# Minibinder variants against a Loktanella Hpt domain-containing protein

The target is an Hpt domain-containing protein from Loktanella.

Target sequence: MNTVTVLECNRSPLMDPAPLSEIYRDLGDKVAEETICRALEDLAIRLNRLQDIRAIAEFDELTRQANRMAAVAQGIGLTEVSTAARHVAVCAQQKNGVALEATLCRLERGFDLAISQVWDFRDF

Starting binder sequence: GEPLLTFEEVEELIEKNKDTIEIDEETVESILKSLIEELKIEEFTEENFVKVYEEFADRVLDHLSDESAEKLESLFVKAAEKAIKQ

The two are predicted to dock like this:
């Protein structure tokens, strides 16, 4: 029997604006932007590390580092990045090569979009 | 079975800004086969899956809500695993 899956074509928000709003409120524009840029640089380093760890098939470490990236992303409201990183951790724990490749690609694409959303948030 | 939609029909629905798309496993398998042919992949393997996935994401997944993209990705991965084992 064919199972039908209903897919919604409307893009949901990629981020929770509350953490960024609080950072700007607490620190002011200049310091907030510097803090946010450093957080994005940290996430980029973590993403590169995940790819390196995958290349040497260290699945336990991949799981740990993916969950750590998810926590960092969640802390600045990048909820899609956090969710995608948690899916990487699950696939790494299962040692599912095809699923792991898909989730890593989605994490990378989600991070690129998150950078764009942070810039849009800065401008209003 | 026969797919509910062809790849071309899925793309057409996305282009027309449909609110929802109904898809079945046969449609997902058909999309995978179409992409393998378009990319001229002679033997579909885990190594060349990334190329197929990136094309699928560009043309389909990126146009869906995050929740829907996750669901469809799961179906696409399942189809790919099946095709690799053959």
């Amino acid at each position: 029997m064919n199972t039908v899956t209903v897919l919604e074509c409307n893009r949901s928000p990629l981020m929770d604006p509350a953490p960024l709003s609080e950072i700007y409120r607490d620190l002011g524009d200049k310091v907030a932007e510097e803090t946010i840029c450093r957080a994005l640089e940290d996430l980029a380093i973590r993403l590169n590390r995940l790819q390196d760890i995958r290349a040497i098939a260290e699945f336990d470490e991949l799981t740990r580092q993916a969950n750590r990236m998810a926590a960092v992303a969640q802390g600045i409201g990048l909820t899609e990045v956090s969710t995608a990183a948690r899916h990487v951790a699950v696939c790494a724990q299962q040692k599912n090569g095809v699923a792991l490749e898909a989730t890593l690609c989605r994490l990378e694409r989600g991070f690129d979009l998150a950078i764009s959303q942070v810039w849009d948030f800065r401008d209003f | 079975g026969e797919p509910l939609l062809t790849f071309e029909e899925v793309e057409e629905l996305i282009e027309k800004n449909k609110d929802t798309i109904e898809i079945d496993e046969e449609t997902v398998e058909s999309i995978l086969k179409s992409l393998i042919e378009e990319l001229k992949i002679e033997e579909f393997t885990e190594e060349n899956f990334v190329k197929v996935y990136e094309e699928f994401a560009d043309r389909v997944l990126d146009h869906l809500s995050d929740e829907s993209a996750e669901k469809l990705e799961s179906l696409f991965v399942k189809a790919a695993e099946k095709a690799i084992k053959q």

Every structure and binding outcome here is computed, and none has been measured.

## 1. E to K at position 2 and E to D at position 70

Once the binder carries E to K at position 2 and E to D at position 70, binding is expected to increase relative to the starting design. Position 2, in a loop, only grazes target N2 with either side chain. In helix 4, E70 lies against target H87 and hydrogen bonds to it, whereas the shorter D70 forms a salt bridge with target R106. The backbone of binder D62 also loses a hydrogen bond to target R11.

The new charge pair is a plausible source of the gain, but neither mutation is tested alone. Both carry forward, and this variant becomes the incumbent, the best design so far and the base for further mutations.

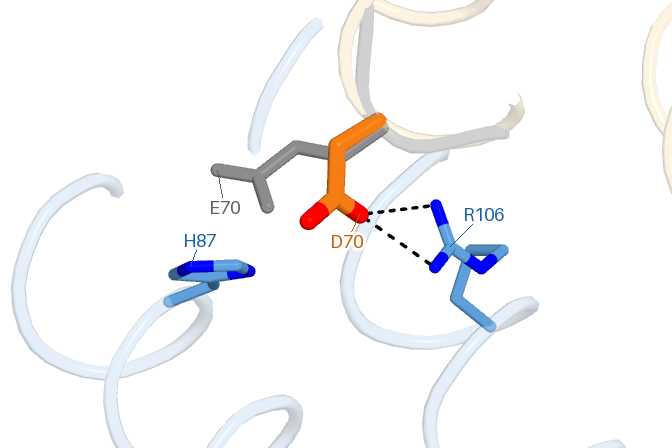
E to D at position 70 beside target H87 and R106, with the old side chain in gray, the new one in orange and target residues in blue. Here and below, any dashes link polar atoms that lie close in one sampled model; the text counts only contacts that most of the models share.

## 2. V to A at position 77

The variant with V to A at position 77 is predicted to underperform the incumbent by a wide margin. V77, in helix 4, rests against target V98 and A99, and with alanine there the binder cannot be placed reliably on the target. Trimming valine to a single methyl group probably leaves this nonpolar patch poorly covered. V77 stays.

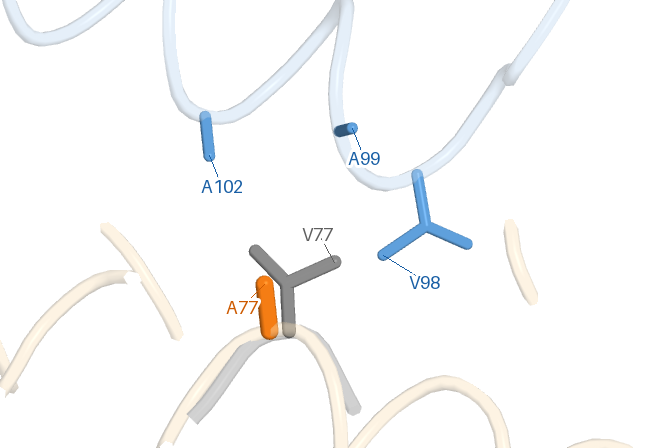
V to A at position 77, laid onto the earlier design's pose, with target V98, A99 and A102.

## 3. E to F at position 25

With E to F at position 25, predicted binding comes out about equal to the incumbent's. This helix 2 position makes only glancing contact with target T3, before and after. An aromatic ring generally helps when it has a surface to bury itself against, and it appears to find none here. The mutation is not kept.

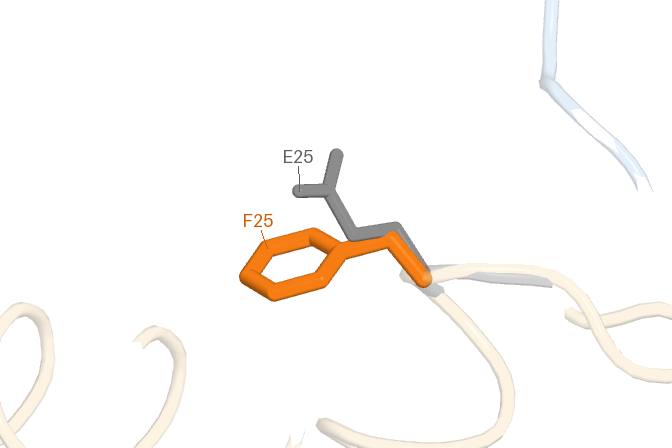
E to F at position 25, with no target residue near enough to be drawn.

## 4. D to Q at position 24 and F to Y at position 49

As far as modelled binding goes, combining D to Q at position 24 with F to Y at position 49 is strongly detrimental. In the loop after strand 1, Q24 still touches target N2 but lacks the hydrogen bond that D24 makes. In helix 3, Y49 meets target V98, E101 and A102, just as F49 does. Packing shifts along strand 1: binder T20, I21 and E22 gain contact with target E8, L7 and V6 respectively, while the side chain of binder I23 comes away from target T5.

The tyrosine hydroxyl may be costly to bury, or the changes around the strand may matter, and this variant cannot separate the two. Both mutations are dropped.

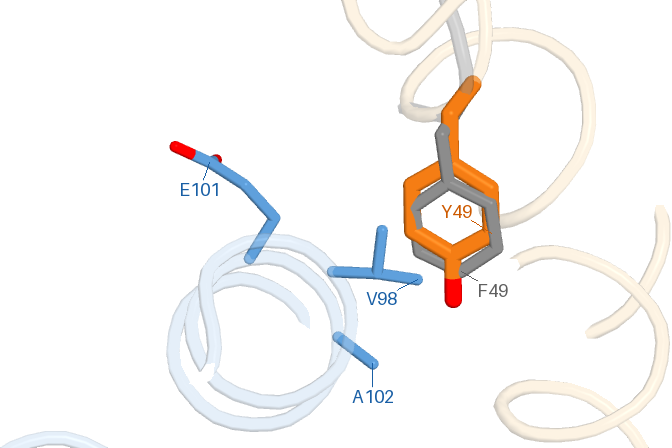
F to Y at position 49, with target V98, E101 and A102.

## 5. E to S at position 26

After E to S at position 26, binding is expected to stay level with the incumbent. E26, in helix 2, hydrogen bonds to target N2, which the shorter serine hardly reaches. That bond seems to be worth little, perhaps because chain ends tend to be mobile and well hydrated. The incumbent keeps E26.

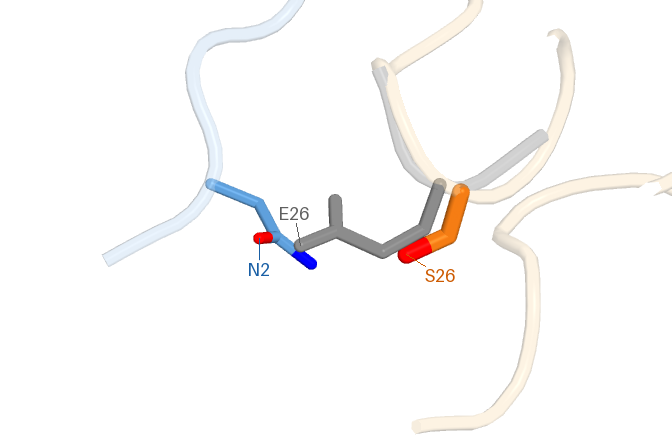
E to S at position 26, with target N2.

## 6. I to F at position 23

The variant with I to F at position 23 falls far behind the incumbent in predicted binding. I23, in strand 1, pairs its backbone with that of target T5 and fits its side chain against target T5 and L7. With phenylalanine, no dependable binding arrangement emerges. Hydrophobicity alone is apparently not enough: the larger ring may not fit, and it replaces a beta-branched residue well suited to a strand. I23 is retained.

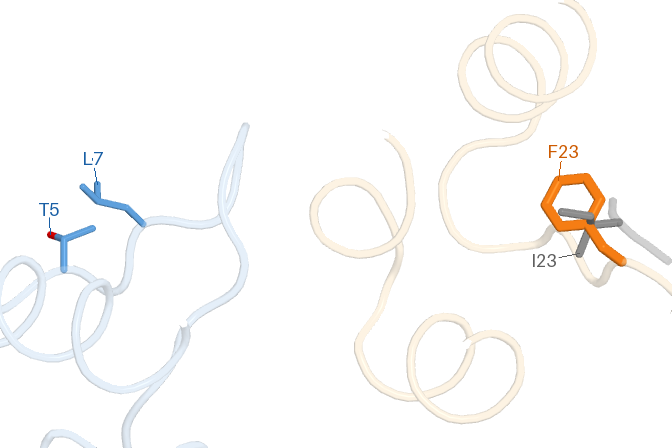
I to F at position 23, with target T5 and L7.

## 7. D to T at position 24 and A to D at position 57

With D to T at position 24 and A to D at position 57, computed binding comes out much weaker than for the incumbent. T24 gives up the hydrogen bond and packing with target N2 and only brushes target T3 and V4. In helix 3, D57 keeps alanine's contact with target R109 and adds a salt bridge to it. Binder T20 also gains contact with target E8, and binder D62 pairs with target R11.

These mostly favorable-looking contacts do not explain so large a drop. Placing another acid beside binder E54 and D58 could carry a cost, but the effect cannot be assigned to either mutation. Neither is kept.

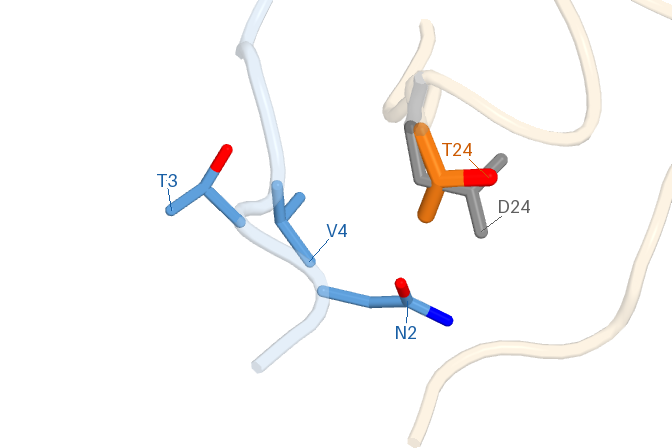
D to T at position 24, with target N2, T3 and V4.

## 8. Y to K at position 53

For predicted binding, Y to K at position 53 is highly detrimental. Y53, in helix 3, lies over target A102 and C105, and the lysine variant has no trustworthy placement on the target. These small, nonpolar target residues probably suit a broad ring much better than a flexible, charged chain. Nearby target R106 may also repel the lysine. The incumbent stands.

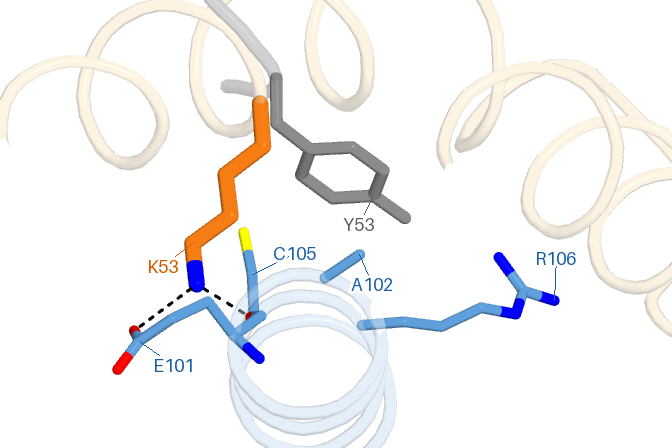
Y to K at position 53, with target E101, A102, C105 and R106.

## 9. Y to W at position 53

Once Y to W at position 53 is introduced, binding is expected to decrease relative to the incumbent. W53 preserves the packing against target A102 and C105 and adds a hydrogen bond to the A102 backbone, but binder E73 loses its contact with that same alanine.

The setback is smaller than with lysine, which suggests that an aromatic ring suits the site but that the bulkier indole disturbs its neighbors. Y53 remains.

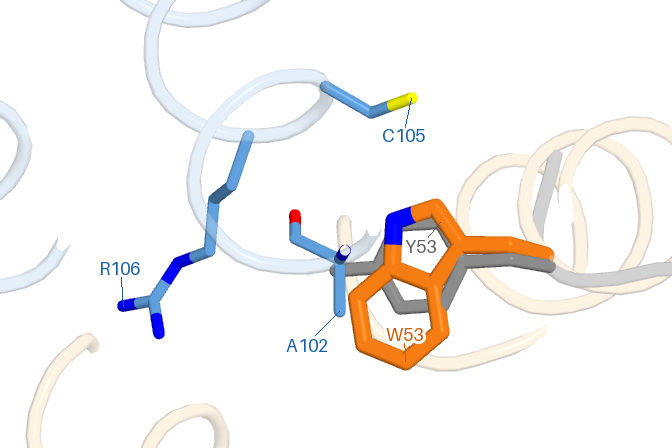
Y to W at position 53, with target A102, C105 and R106.

## 10. S to G at position 68

The variant with S to G at position 68 is predicted to do far worse than the incumbent. S68, early in helix 4, touches target L7 and hydrogen bonds to the backbone of target E8. With glycine, the binder's position on the target becomes uncertain. Glycine has no side chain for either interaction and tends to loosen helices, and both effects may contribute. The mutation is discarded.

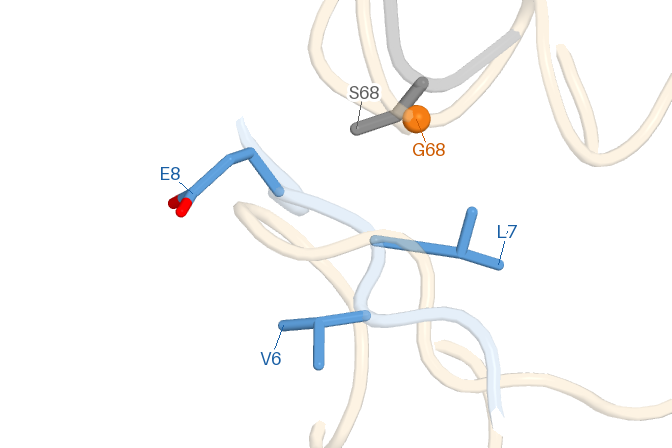
S to G at position 68, laid onto the earlier design's pose, with target V6, L7 and E8.

## 11. E to W at position 26

With E to W at position 26, modelled binding is about the same as the incumbent's. Tryptophan replaces the hydrogen bond to target N2 with packing against that residue. Glutamate, serine and tryptophan differ widely in size and charge yet fare alike, so this position probably contributes little. E26 again stays in place.

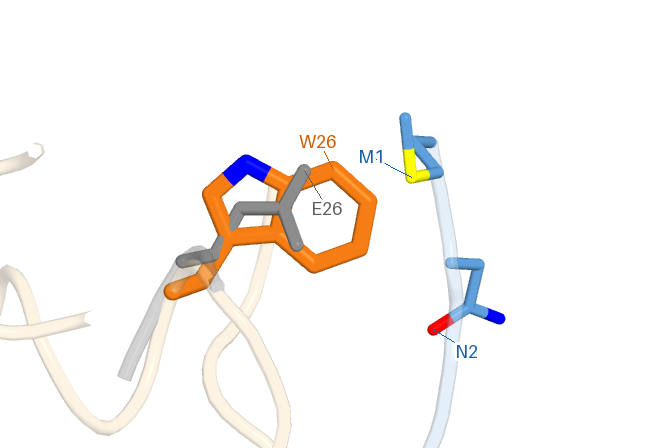
E to W at position 26, with target M1 and N2.

## 12. D to N at position 24

As far as predicted binding goes, D to N at position 24 is neutral. N24 loses both the hydrogen bond and the packing with target N2, leaving only a light touch on target T3.

Those contacts therefore look dispensable, and their loss alone is unlikely to explain variants 4 and 7. This casts some suspicion on the mutations at positions 49 and 57, although glutamine or threonine at position 24 could have costs that asparagine does not. The incumbent keeps D24.

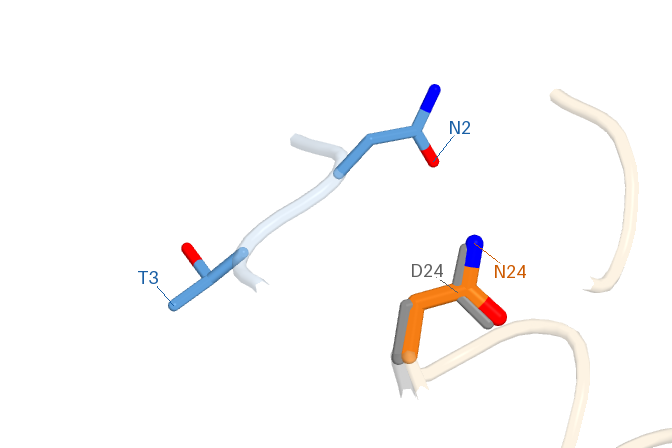
D to N at position 24, with target N2 and T3.

## 13. D to P at position 66

After D to P at position 66, binding is expected to rise above the incumbent's. D66, at the start of helix 4, holds a negative charge close to another on target E80. P66 instead rests against E80, and its backbone hydrogen bonds to target R106. Binder S65 also gains packing against target E8.

Relief of charge repulsion is a likely reason for the gain. Proline is also usually well tolerated at the start of a helix, where its missing backbone NH is not needed for helical hydrogen bonds. This variant becomes the incumbent.

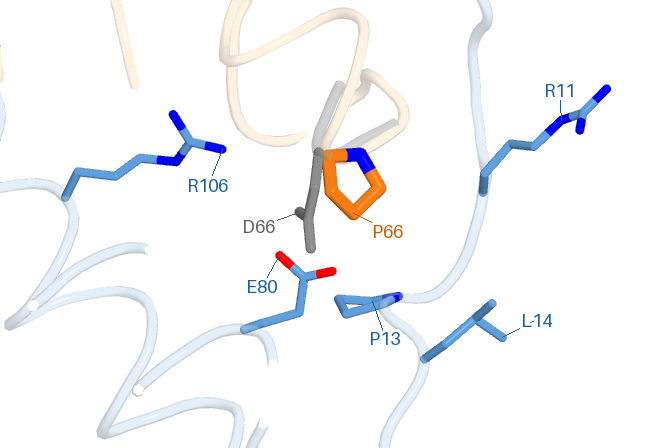
D to P at position 66, with target R11, P13, L14, E80 and R106.

## 14. A to P at position 57

The variant with A to P at position 57 is computed to underperform the incumbent. Both residues touch target R109, and the differences appear elsewhere. Binder P66 loses its contacts with target E80 and R106, and binder S65 loses its packing against target E8, while binder E73 gains packing against target R106.

Position 57 lies well into helix 3, so proline probably distorts the helix and shifts the segment that follows. A57 is retained.

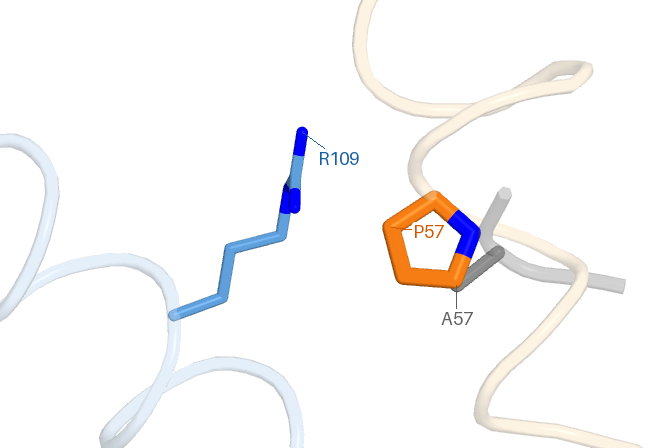
A to P at position 57, with target R109.

## 15. E to Q at position 73

With E to Q at position 73, predicted binding comes out stronger than for the incumbent. E73, in helix 4, touches target A102 and forms a salt bridge with target R106. Q73 instead lies against target H87 and hydrogen bonds to its backbone. Helix 3 contacts change too: binder F49 trades target E101 for A99, binder V50 gains target A102 and C105, and binder Y53 and A57 lose target C105 and R109 respectively.

Unlike a carboxylate, the glutamine amide can donate a hydrogen bond to a backbone carbonyl. That may let the helices settle into a fit worth more than the lost salt bridge. The mutation carries forward into the new incumbent.

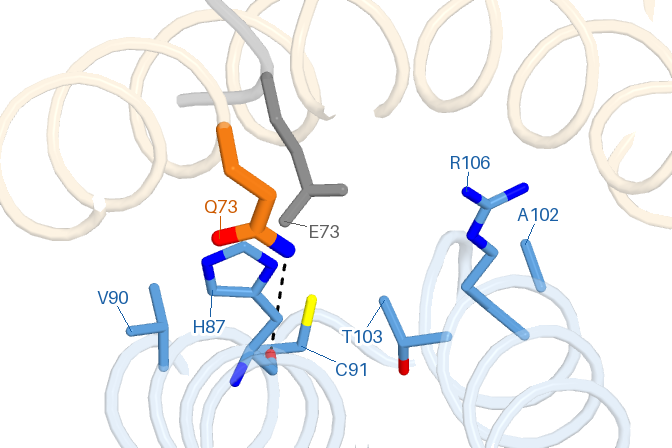
E to Q at position 73, with target H87, V90, C91, A102, T103 and R106.

## 16. I to D at position 84

In terms of expected binding, I to D at position 84 is severely detrimental. I84, late in helix 4, sits against target V98, and the aspartate variant yields no convincing bound arrangement. The mutation probably removes useful hydrophobic contact while putting a charge beside a nonpolar side chain. I84 stays.

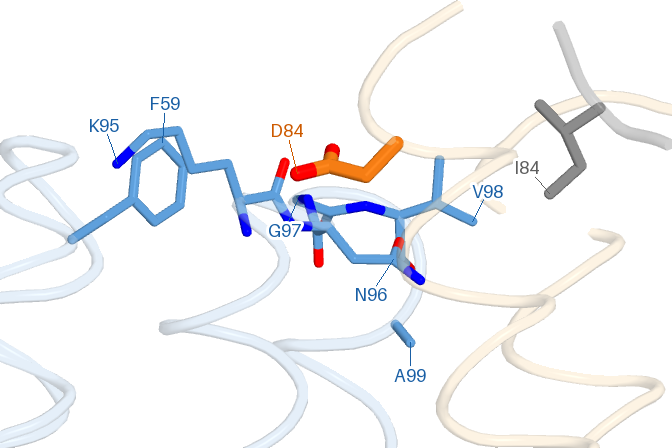
I to D at position 84, laid onto the earlier design's pose, with target F59, K95, N96, G97, V98 and A99.

## The final design

The best design overall is variant 15, which is predicted to bind far better than the start. It carries E to K at position 2, D to P at position 66, E to D at position 70 and E to Q at position 73.

Final binder sequence: GKPLLTFEEVEELIEKNKDTIEIDEETVESILKSLIEELKIEEFTEENFVKVYEEFADRVLDHLSPESADKLQSLFVKAAEKAIKQ

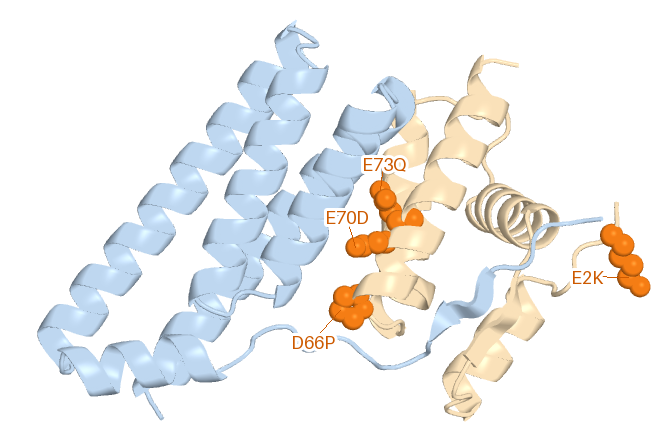
The whole final complex, with the target in pale blue, the binder in pale orange and side chains that differ from the start as orange spheres.

## What this target wants from a binder

The predictions favor a binder that pairs with the backbone of the target's N-terminal segment, from T5 to N10. Binder D19, I21, I23 and S65 supply the backbone hydrogen bonds. Beside them, a branched aliphatic side chain suits position 23 and a small hydroxyl-bearing one suits position 68.

They also favor closely fitted nonpolar cover over target V98, A99, A102 and C105. This comes from aromatic binder residues F49 and Y53 and aliphatic V50, V77 and I84. By contrast, binder positions 24 to 26, near the target's N terminus, offer no predicted gain from any single mutation tried.

The preferred charge depends on location. In the final model, acidic binder E54, D58 and D62 engage the patch formed by target R106 and R109, while binder D70 now pairs with target R86 and hydrogen bonds to target H87. Uncharged residues are favored at binder positions 66 and 73: proline to start the helix without repelling target E80, and glutamine to reach the backbone of target H87.

The predictions argue against shrinking binder S68 or V77, enlarging I23 or Y53, placing a charge at position 53 or 84, and putting proline within helix 3. An added hydrogen bond or salt bridge does not by itself signal better predicted binding, so the favored designs keep the backbone pairing and the nonpolar fit while adjusting the polar residues around them.